Side-chain swaps in a minibinder against a Sphingopyxis YbjN domain-containing protein

Target, a YbjN domain-containing protein from Sphingopyxis: MGPITARAALALAPLALFPATPAHAELVNAANPETIKAIVESQGWPATIVAKDGDDPYIESNRAGLKFLVLFMNCDAGERCKTLQYYMGFSDAKDVTLDRLNQWNKEKRFARAYKDDAGDPVLEMDVDLDFQGIPRENVGETFNTWASLMDSFRAYVFEK

Starting minibinder, 94 residues: QRFDDLPPAGKEAALKRFMQDPANLARVRDYLRKLRREARGKQSPEERVAAAERLVELFNEYVRTRDAGARDVLARAIVEYITAVGVRGFSFID

Modelled complex:
Amino acid sequence: MGPITARAALALAPLALFPATPAHAELVNAANPETIKAIVESQGWPATIVAKDGDDPYIESNRAGLKFLVLFMNCDAGERCKTLQYYMGFSDAKDVTLDRLNQWNKEKRFARAYKDDAGDPVLEMDVDLDFQGIPRENVGETFNTWASLMDSFRAYVFEK
Amino acid sequence: QRFDDLPPAGKEAALKRFMQDPANLARVRDYLRKLRREARGKQSPEERVAAAERLVELFNEYVRTRDAGARDVLARAIVEYITAVGVRGFSFID
Repeated sequence: MGPITARAALALAPLALFPATPAHAELVNAANPETIKAIVESQGWPATIVAKDGDDPYIESNRAGLKFLVLFMNCDAGERCKTLQYYMGFSDAKDVTLDRLNQWNKEKRFARAYKDDAGDPVLEMDVDLDFQGIPRENVGETFNTWASLMDSFRAYVFEK
Repeated sequence: QRFDDLPPAGKEAALKRFMQDPANLARVRDYLRKLRREARGKQSPEERVAAAERLVELFNEYVRTRDAGARDVLARAIVEYITAVGVRGFSFID
């Protein structure tokens, strides 16, 4: 009872001085473009934020020569953005058919393909980061998925 | 009637009338910003050629590099460029 009870209380007191924070990964949302830029750079890819007062920001990047954008969307006057969209396309592949792009949308996950107003094939992947967002590691995985999809999309557009 | 179907003088007149409204000016500015931004996310034929040239440069650097760690980094970059460029007609596992 006596000394053991006092020793246990003192031992617990030091542990209480270093309370364990919940074992949660850092959550990332779309409100700070610099955070997203850092995650892109952690993949080994260059990243440049393009921002003008009042405009929605975006990031320019590339992987092994395939250029892409990270668009910030659902913003309040260019700030406090809630979602991301990854975007790429080809300006010299207007002959790809709508049937071919429909086949992409039937067979592939995560990213949609279409011909834009210029007739160019484009690929888009949306990531919902509303509220507190999602773990940093999950945001990193969306970029890994996107890289694989860009490689597949180039093959889909140019190879039969 | 579509704008594209108008003769040149008709196109000019339609444009002038459209641009008289400040709300339409804002819509045009927004669309042109979108168009310029999208162009920066699209690959051009020159950029695809440049990526193939970069692959050749990486191969040449790999051949002349002796450090094992540096060769590993170059090999990974070469594999990424092979995939992104879409190398066909050659296999590295025959």

The site lay across the target's strands and adjoining loops. It combined aromatic and aliphatic residues (Tyr58, Leu69, Leu71, Tyr87, Phe90) with acidic ones (Asp53, Asp55, Glu60, Asp116, Asp117, Asp120), and also included Lys67, Gly89, Ser91 and Lys94. All structures and outcomes described here were computed predictions, unverified by measurement.

Trial 1 made the swap Glu80Ala in binder helix 4. The starting design could not be placed reliably on the target, so Glu80 had no assignable partner. After the swap, the binder likely bound as before. Its placement stayed uncertain, and the start remained the parent sequence, the best design so far and the basis for the next trial.

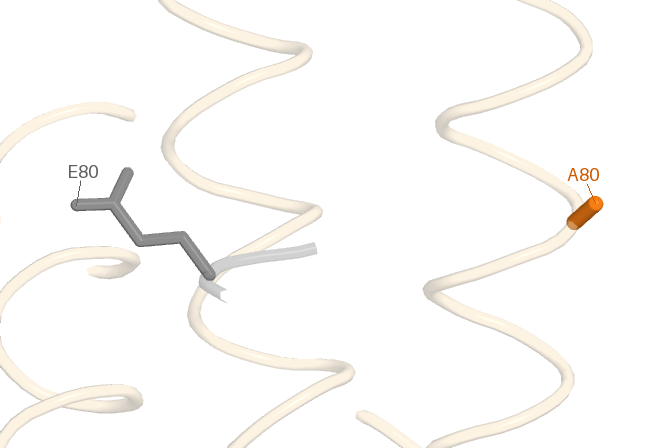
Glu80Ala, with the old binder laid onto the new pose and no target residue near enough to draw; close-ups show old side chains gray, new ones orange and target residues blue. Dashes in these pictures mark polar contacts in a single prediction; the description keeps to bonds found in a majority of the models.

Trial 2 tested Arg40Glu + Pro45Tyr, in helix 2 and the following loop, again without known contacts. Carrying these swaps, the binder probably bound no differently from the parent sequence. No dependable pose emerged, and neither swap was kept.

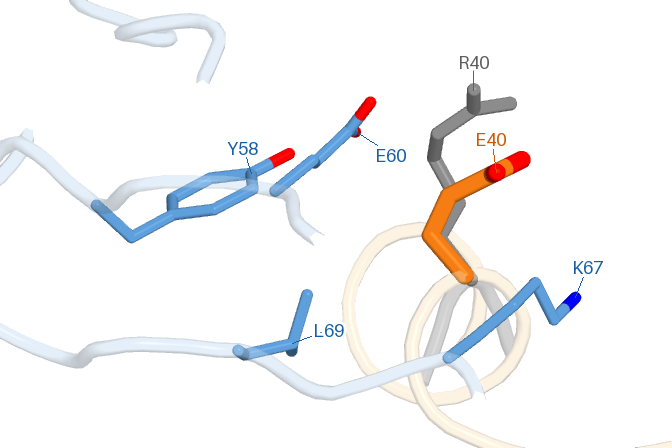
Arg40Glu, with target Tyr58, Glu60, Lys67 and Leu69.

Trial 3 introduced Ala26Arg + Tyr31Ala at two helix 2 positions whose contacts were also undefined. Predicted binding went up sharply, and the variant became the parent sequence. The binder now had a defined pose, yet neither new residue touched the target consistently. An indirect effect on how helix 2 sat was plausible, but neither swap could be credited alone.

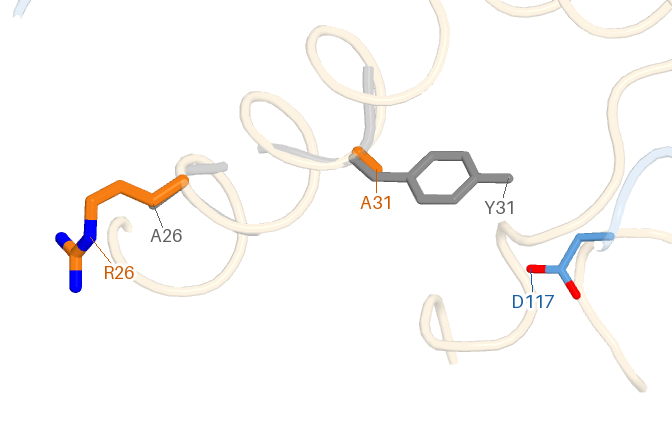
Ala26Arg + Tyr31Ala, with target Asp117.

Trial 4 combined Arg37His + Lys42Leu. Arg37, in helix 2, had rested against target Tyr58 and Leu69, while Lys42, in the loop, had formed salt bridges with target Asp116 and Asp120. According to the prediction, the pair made the binder far worse at holding the target, and it was dropped. His37 lay against target Tyr58 and Leu71. Leu42 kept a backbone hydrogen bond to target Lys67 and reached Phe90, but could not pair with the aspartates. That lost charge pairing was a likely cost, although His37 may have contributed.

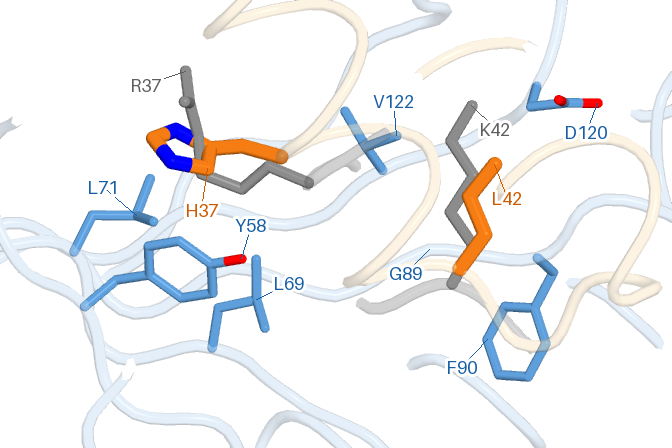
Arg37His + Lys42Leu, with target Tyr58, Leu69, Leu71, Phe90 and Asp120.

Trial 5 tested Gln43Trp + Arg48Lys. Loop residue Gln43 had nestled against target Leu66, Lys67 and Phe90 and hydrogen-bonded to the backbone of Lys67, Gly89 and Ser91. Arg48, in helix 3, had bonded to the backbone of target Ser91. Binding was expected to be far weaker than that of the parent sequence, which was retained. The variant could no longer be placed reliably. A bulky indole probably could not replace the glutamine amide along the target backbone, though the swaps were not tested separately.

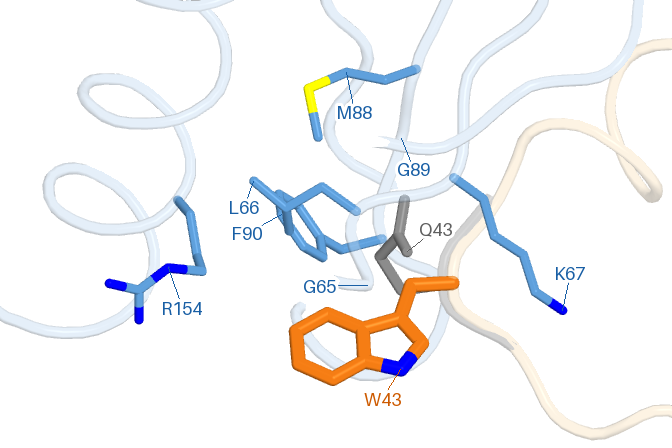
Gln43Trp, with target Leu66, Lys67, Gly89 and Phe90.

Trial 6 made the single swap Lys42Arg, replacing the lysine that paired with target Asp116 and Asp120. Afterward the binder likely bound much more loosely, and lysine stayed. Arg42 preserved both salt bridges and added a hydrogen bond to target Tyr87, but lost close packing against Asp120, and binder Arg48 no longer packed against target Ser91. Positive charge alone seemed insufficient, perhaps because the broad guanidinium group fitted less well than lysine's compact tip.

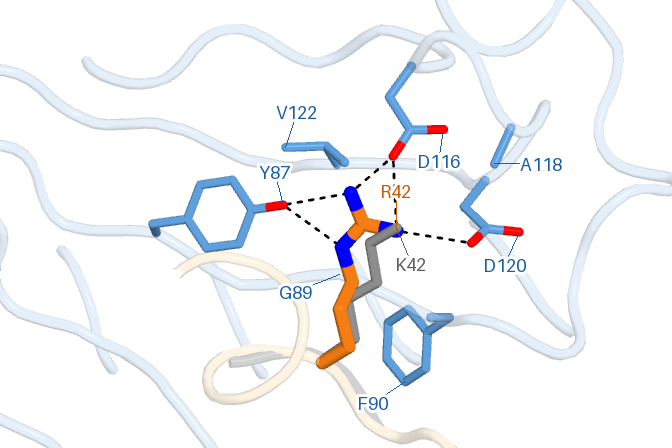
Lys42Arg, with target Tyr87, Gly89, Asp116 and Asp120.

Trial 7 introduced Arg40Gly in helix 2, where the arginine had formed a salt bridge with target Glu60. Carrying glycine, the design was probably a far weaker binder than the parent sequence and was set aside. Gly40 only grazed the target. Binder Gly41 gained a backbone hydrogen bond with target Gly89, but binder Ser44 and Arg48 lost contacts with target Ser91. The missing salt bridge and glycine's tendency to loosen helices were both plausible causes.

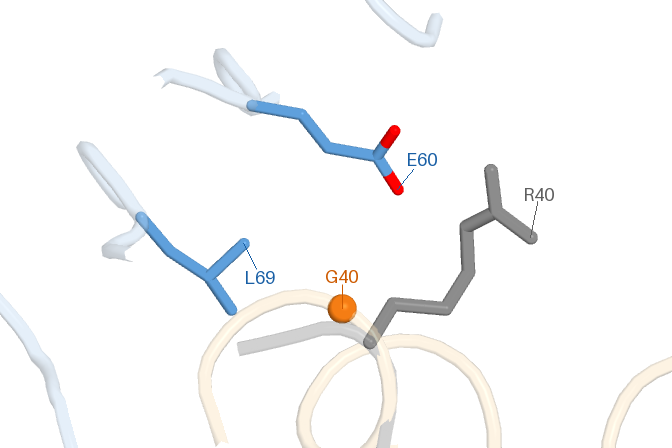
Arg40Gly, with target Glu60 and Leu69.

Trial 8 paired Arg33Gly + Glu38Arg in helix 2. Arg33 had bridged target Asp53 and Asp55, and Glu38 had lain against target Tyr87, near the like-charged Asp116. Computed binding fell steeply, and the pair was discarded. Arg38 stayed on target Tyr87 and found Glu124, and binder Arg29 picked up target Asp55, but Gly33 made no lasting contact. The new salt bridges may not have made up for those of Arg33, although either swap could have been responsible.

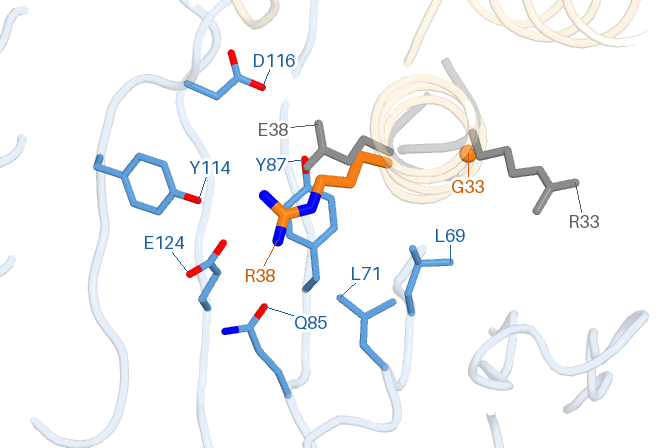
Arg33Gly + Glu38Arg, with target Tyr87, Asp116 and Glu124.

Trial 9 tested Arg40Asp, again replacing the partner of target Glu60. According to the prediction, this made the binder far worse at holding the target, and the parent sequence stood. No reliable pose remained, plausibly because one carboxylate repelled the other. Together with the glycine result, this suggested a need for a long, positive side chain. Arg40Glu had shown no penalty in trial 2, but that design had no defined pose to lose.

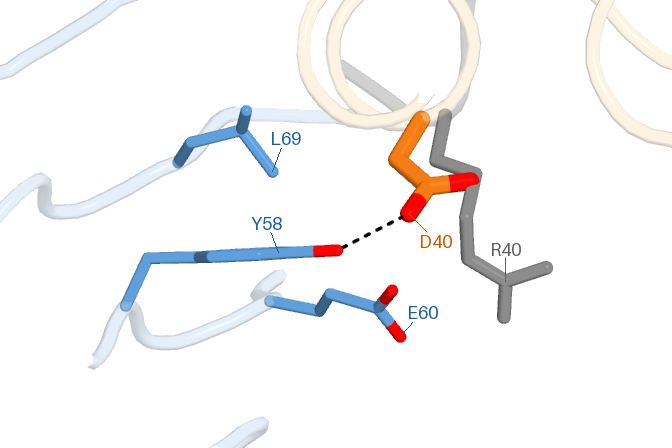
Arg40Asp, with target Tyr58, Glu60 and Leu69.

Trial 10 changed two binder loop positions with Pro45Ser + Ser91Asp. Pro45 had just brushed target Ser91, and the binder's own Ser91 had no regular partner. Binding was expected to be stronger, and both swaps entered the parent sequence. Ser45 hydrogen-bonded to target Lys67, binder Gly41 formed a backbone bond with target Gly89, and binder Ser44 now used its backbone in place of its side chain to bond to target Ser91. Removing proline may have let the loop settle along the strand. Binder Asp91 made no persistent contact, but a contribution from it could not be excluded.

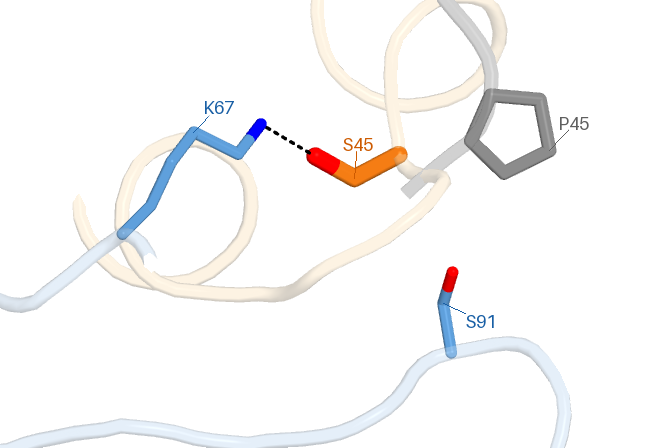
Pro45Ser, with target Lys67 and Ser91.

Trial 11 combined Ala39Ser + Val63Ala. Ala39, in helix 2, had lightly touched target Lys67, while Val63, in helix 3, had no stable target contact. After these swaps, the binder likely bound much more loosely, and neither was kept. Contacts at both positions were unchanged, but binder Arg33 lost target Asp55 and binder Arg37 lost target Leu71, while binder Glu46 gained a salt bridge with target Lys67. Altered packing within the binder may have shifted helix 2.

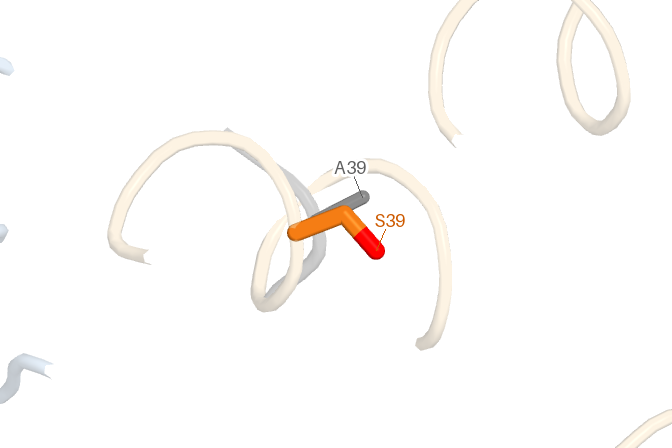
Ala39Ser, with no target residue close enough to draw.

Trial 12 made the loop swap Arg88Ala, where the arginine had leaned on target Asp117. Carrying alanine, the design was probably a weaker binder than the parent sequence and was not adopted. Ala88 still touched Asp117, so the contacts did not explain the decline. Reduced attraction to this acidic region was one possibility.

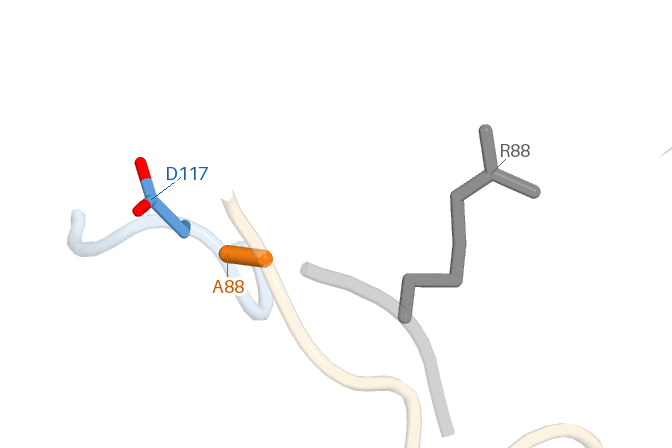
Arg88Ala, with target Asp117 and the old binder laid onto the new pose.

Trial 13 tested Lys42Asn. The lysine now lay against target Gly89, Ser91 and Asp120, with its salt bridges to Asp116 and Asp120 intact. Predicted binding went down, and lysine was retained. Asn42 hydrogen-bonded to target Tyr87 and Ser91, but the salt bridges disappeared, as did backbone hydrogen bonds from binder Gly41, Gln43 and Ser44. Taken with the leucine and arginine variants, this suggested that both the charge and the shape of lysine mattered.

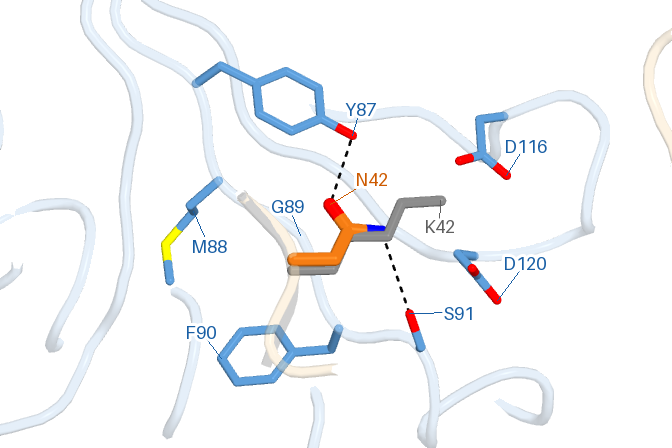
Lys42Asn, with target Tyr87, Gly89, Ser91, Asp116 and Asp120.

Trial 14 introduced Phe59His in helix 3, where the phenylalanine had no sustained contact with the target. According to the prediction, the swap made the binder better at holding the target, and it joined the parent sequence. His59 also stayed off the interface. Elsewhere, the backbone of binder Val85 bonded to target Lys94, and binder Arg88 exchanged packing for a backbone-to-backbone bond with target Asp117. Binder Ser44 lost its contact with target Asp92, and binder Arg48 its hydrogen bond to target Ser91. A rearrangement of the helices may have repositioned the binder's C-terminal segment.

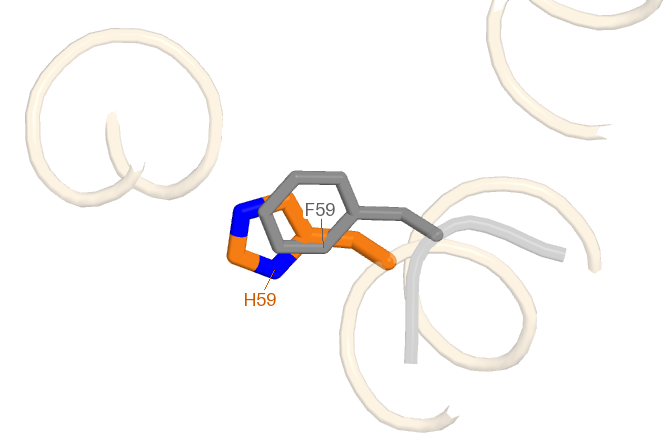
Phe59His, with no target residue close enough to draw.

Trial 15 paired Glu38Tyr + Arg88Tyr. Glu38 had sat against target Tyr87 near Asp116, and Arg88 had shared a backbone bond with target Asp117. Binding was expected to be weaker than that of the parent sequence, which was kept. Tyr38 packed against target Leu71 and Tyr87, and Tyr88 against Asp117 and Ala118, but the backbone bonds from binder positions 85 and 88 were lost. Added aromatic contact apparently did not compensate. The result agreed with Arg88Ala in favoring arginine, although the effect of Tyr38 was not isolated.

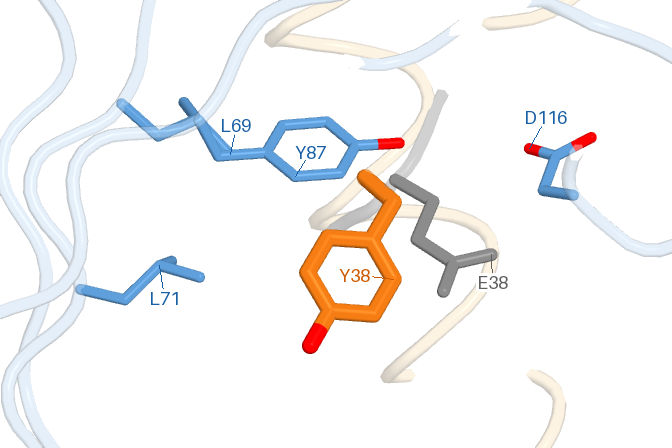
Glu38Tyr, with target Leu69, Leu71, Tyr87 and Asp116.

The best design carried Ala26Arg + Tyr31Ala + Pro45Ser + Phe59His + Ser91Asp, had a confidently modelled interface, and was predicted to bind far better than the start. Its sequence was: QRFDDLPPAGKEAALKRFMQDPANLRRVRDALRKLRREARGKQSSEERVAAAERLVELHNEYVRTRDAGARDVLARAIVEYITAVGVRGFDFID

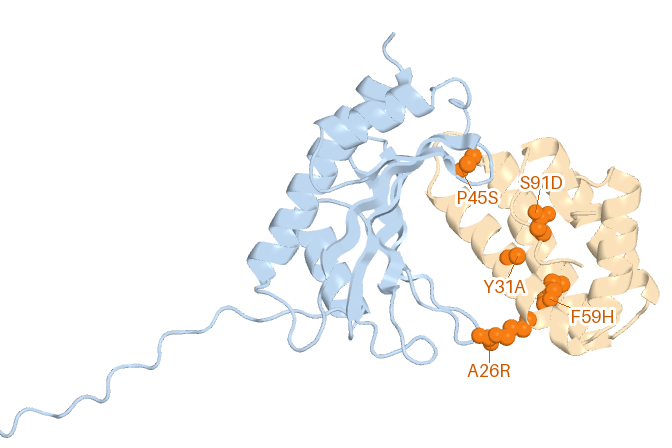
The final complex, with the target pale blue, the binder pale orange and side chains that differ from the start as orange spheres.

Overall, the predictions favored an interface carried by binder helix 2 and the following loop. Long, basic side chains met the target's acids: Arg33 with Asp53 and Asp55, Lys34 with Asp117, Arg40 with Glu60, and Lys42 and Arg48 with Asp120. Position 42 also reached target Asp116 and preferred lysine even over arginine. Binder Arg37 covered target Tyr58 and Leu71, binder Gly41 and Gln43 hydrogen-bonded along the target backbone, and a small, polar Ser45 reached target Lys67. Binder Val85 and Arg88 added backbone bonds, with arginine preferred at 88.

The predictions disfavored glycine or an acid at binder position 40 and every replacement tried at 42. On the less certain evidence of paired swaps, they also disfavored a bulky ring at 43, loss of Arg33, and Ala39Ser + Val63Ala. Most retained swaps made no steady target contact, which suggested that the residues positioning these binding groups also deserved attention.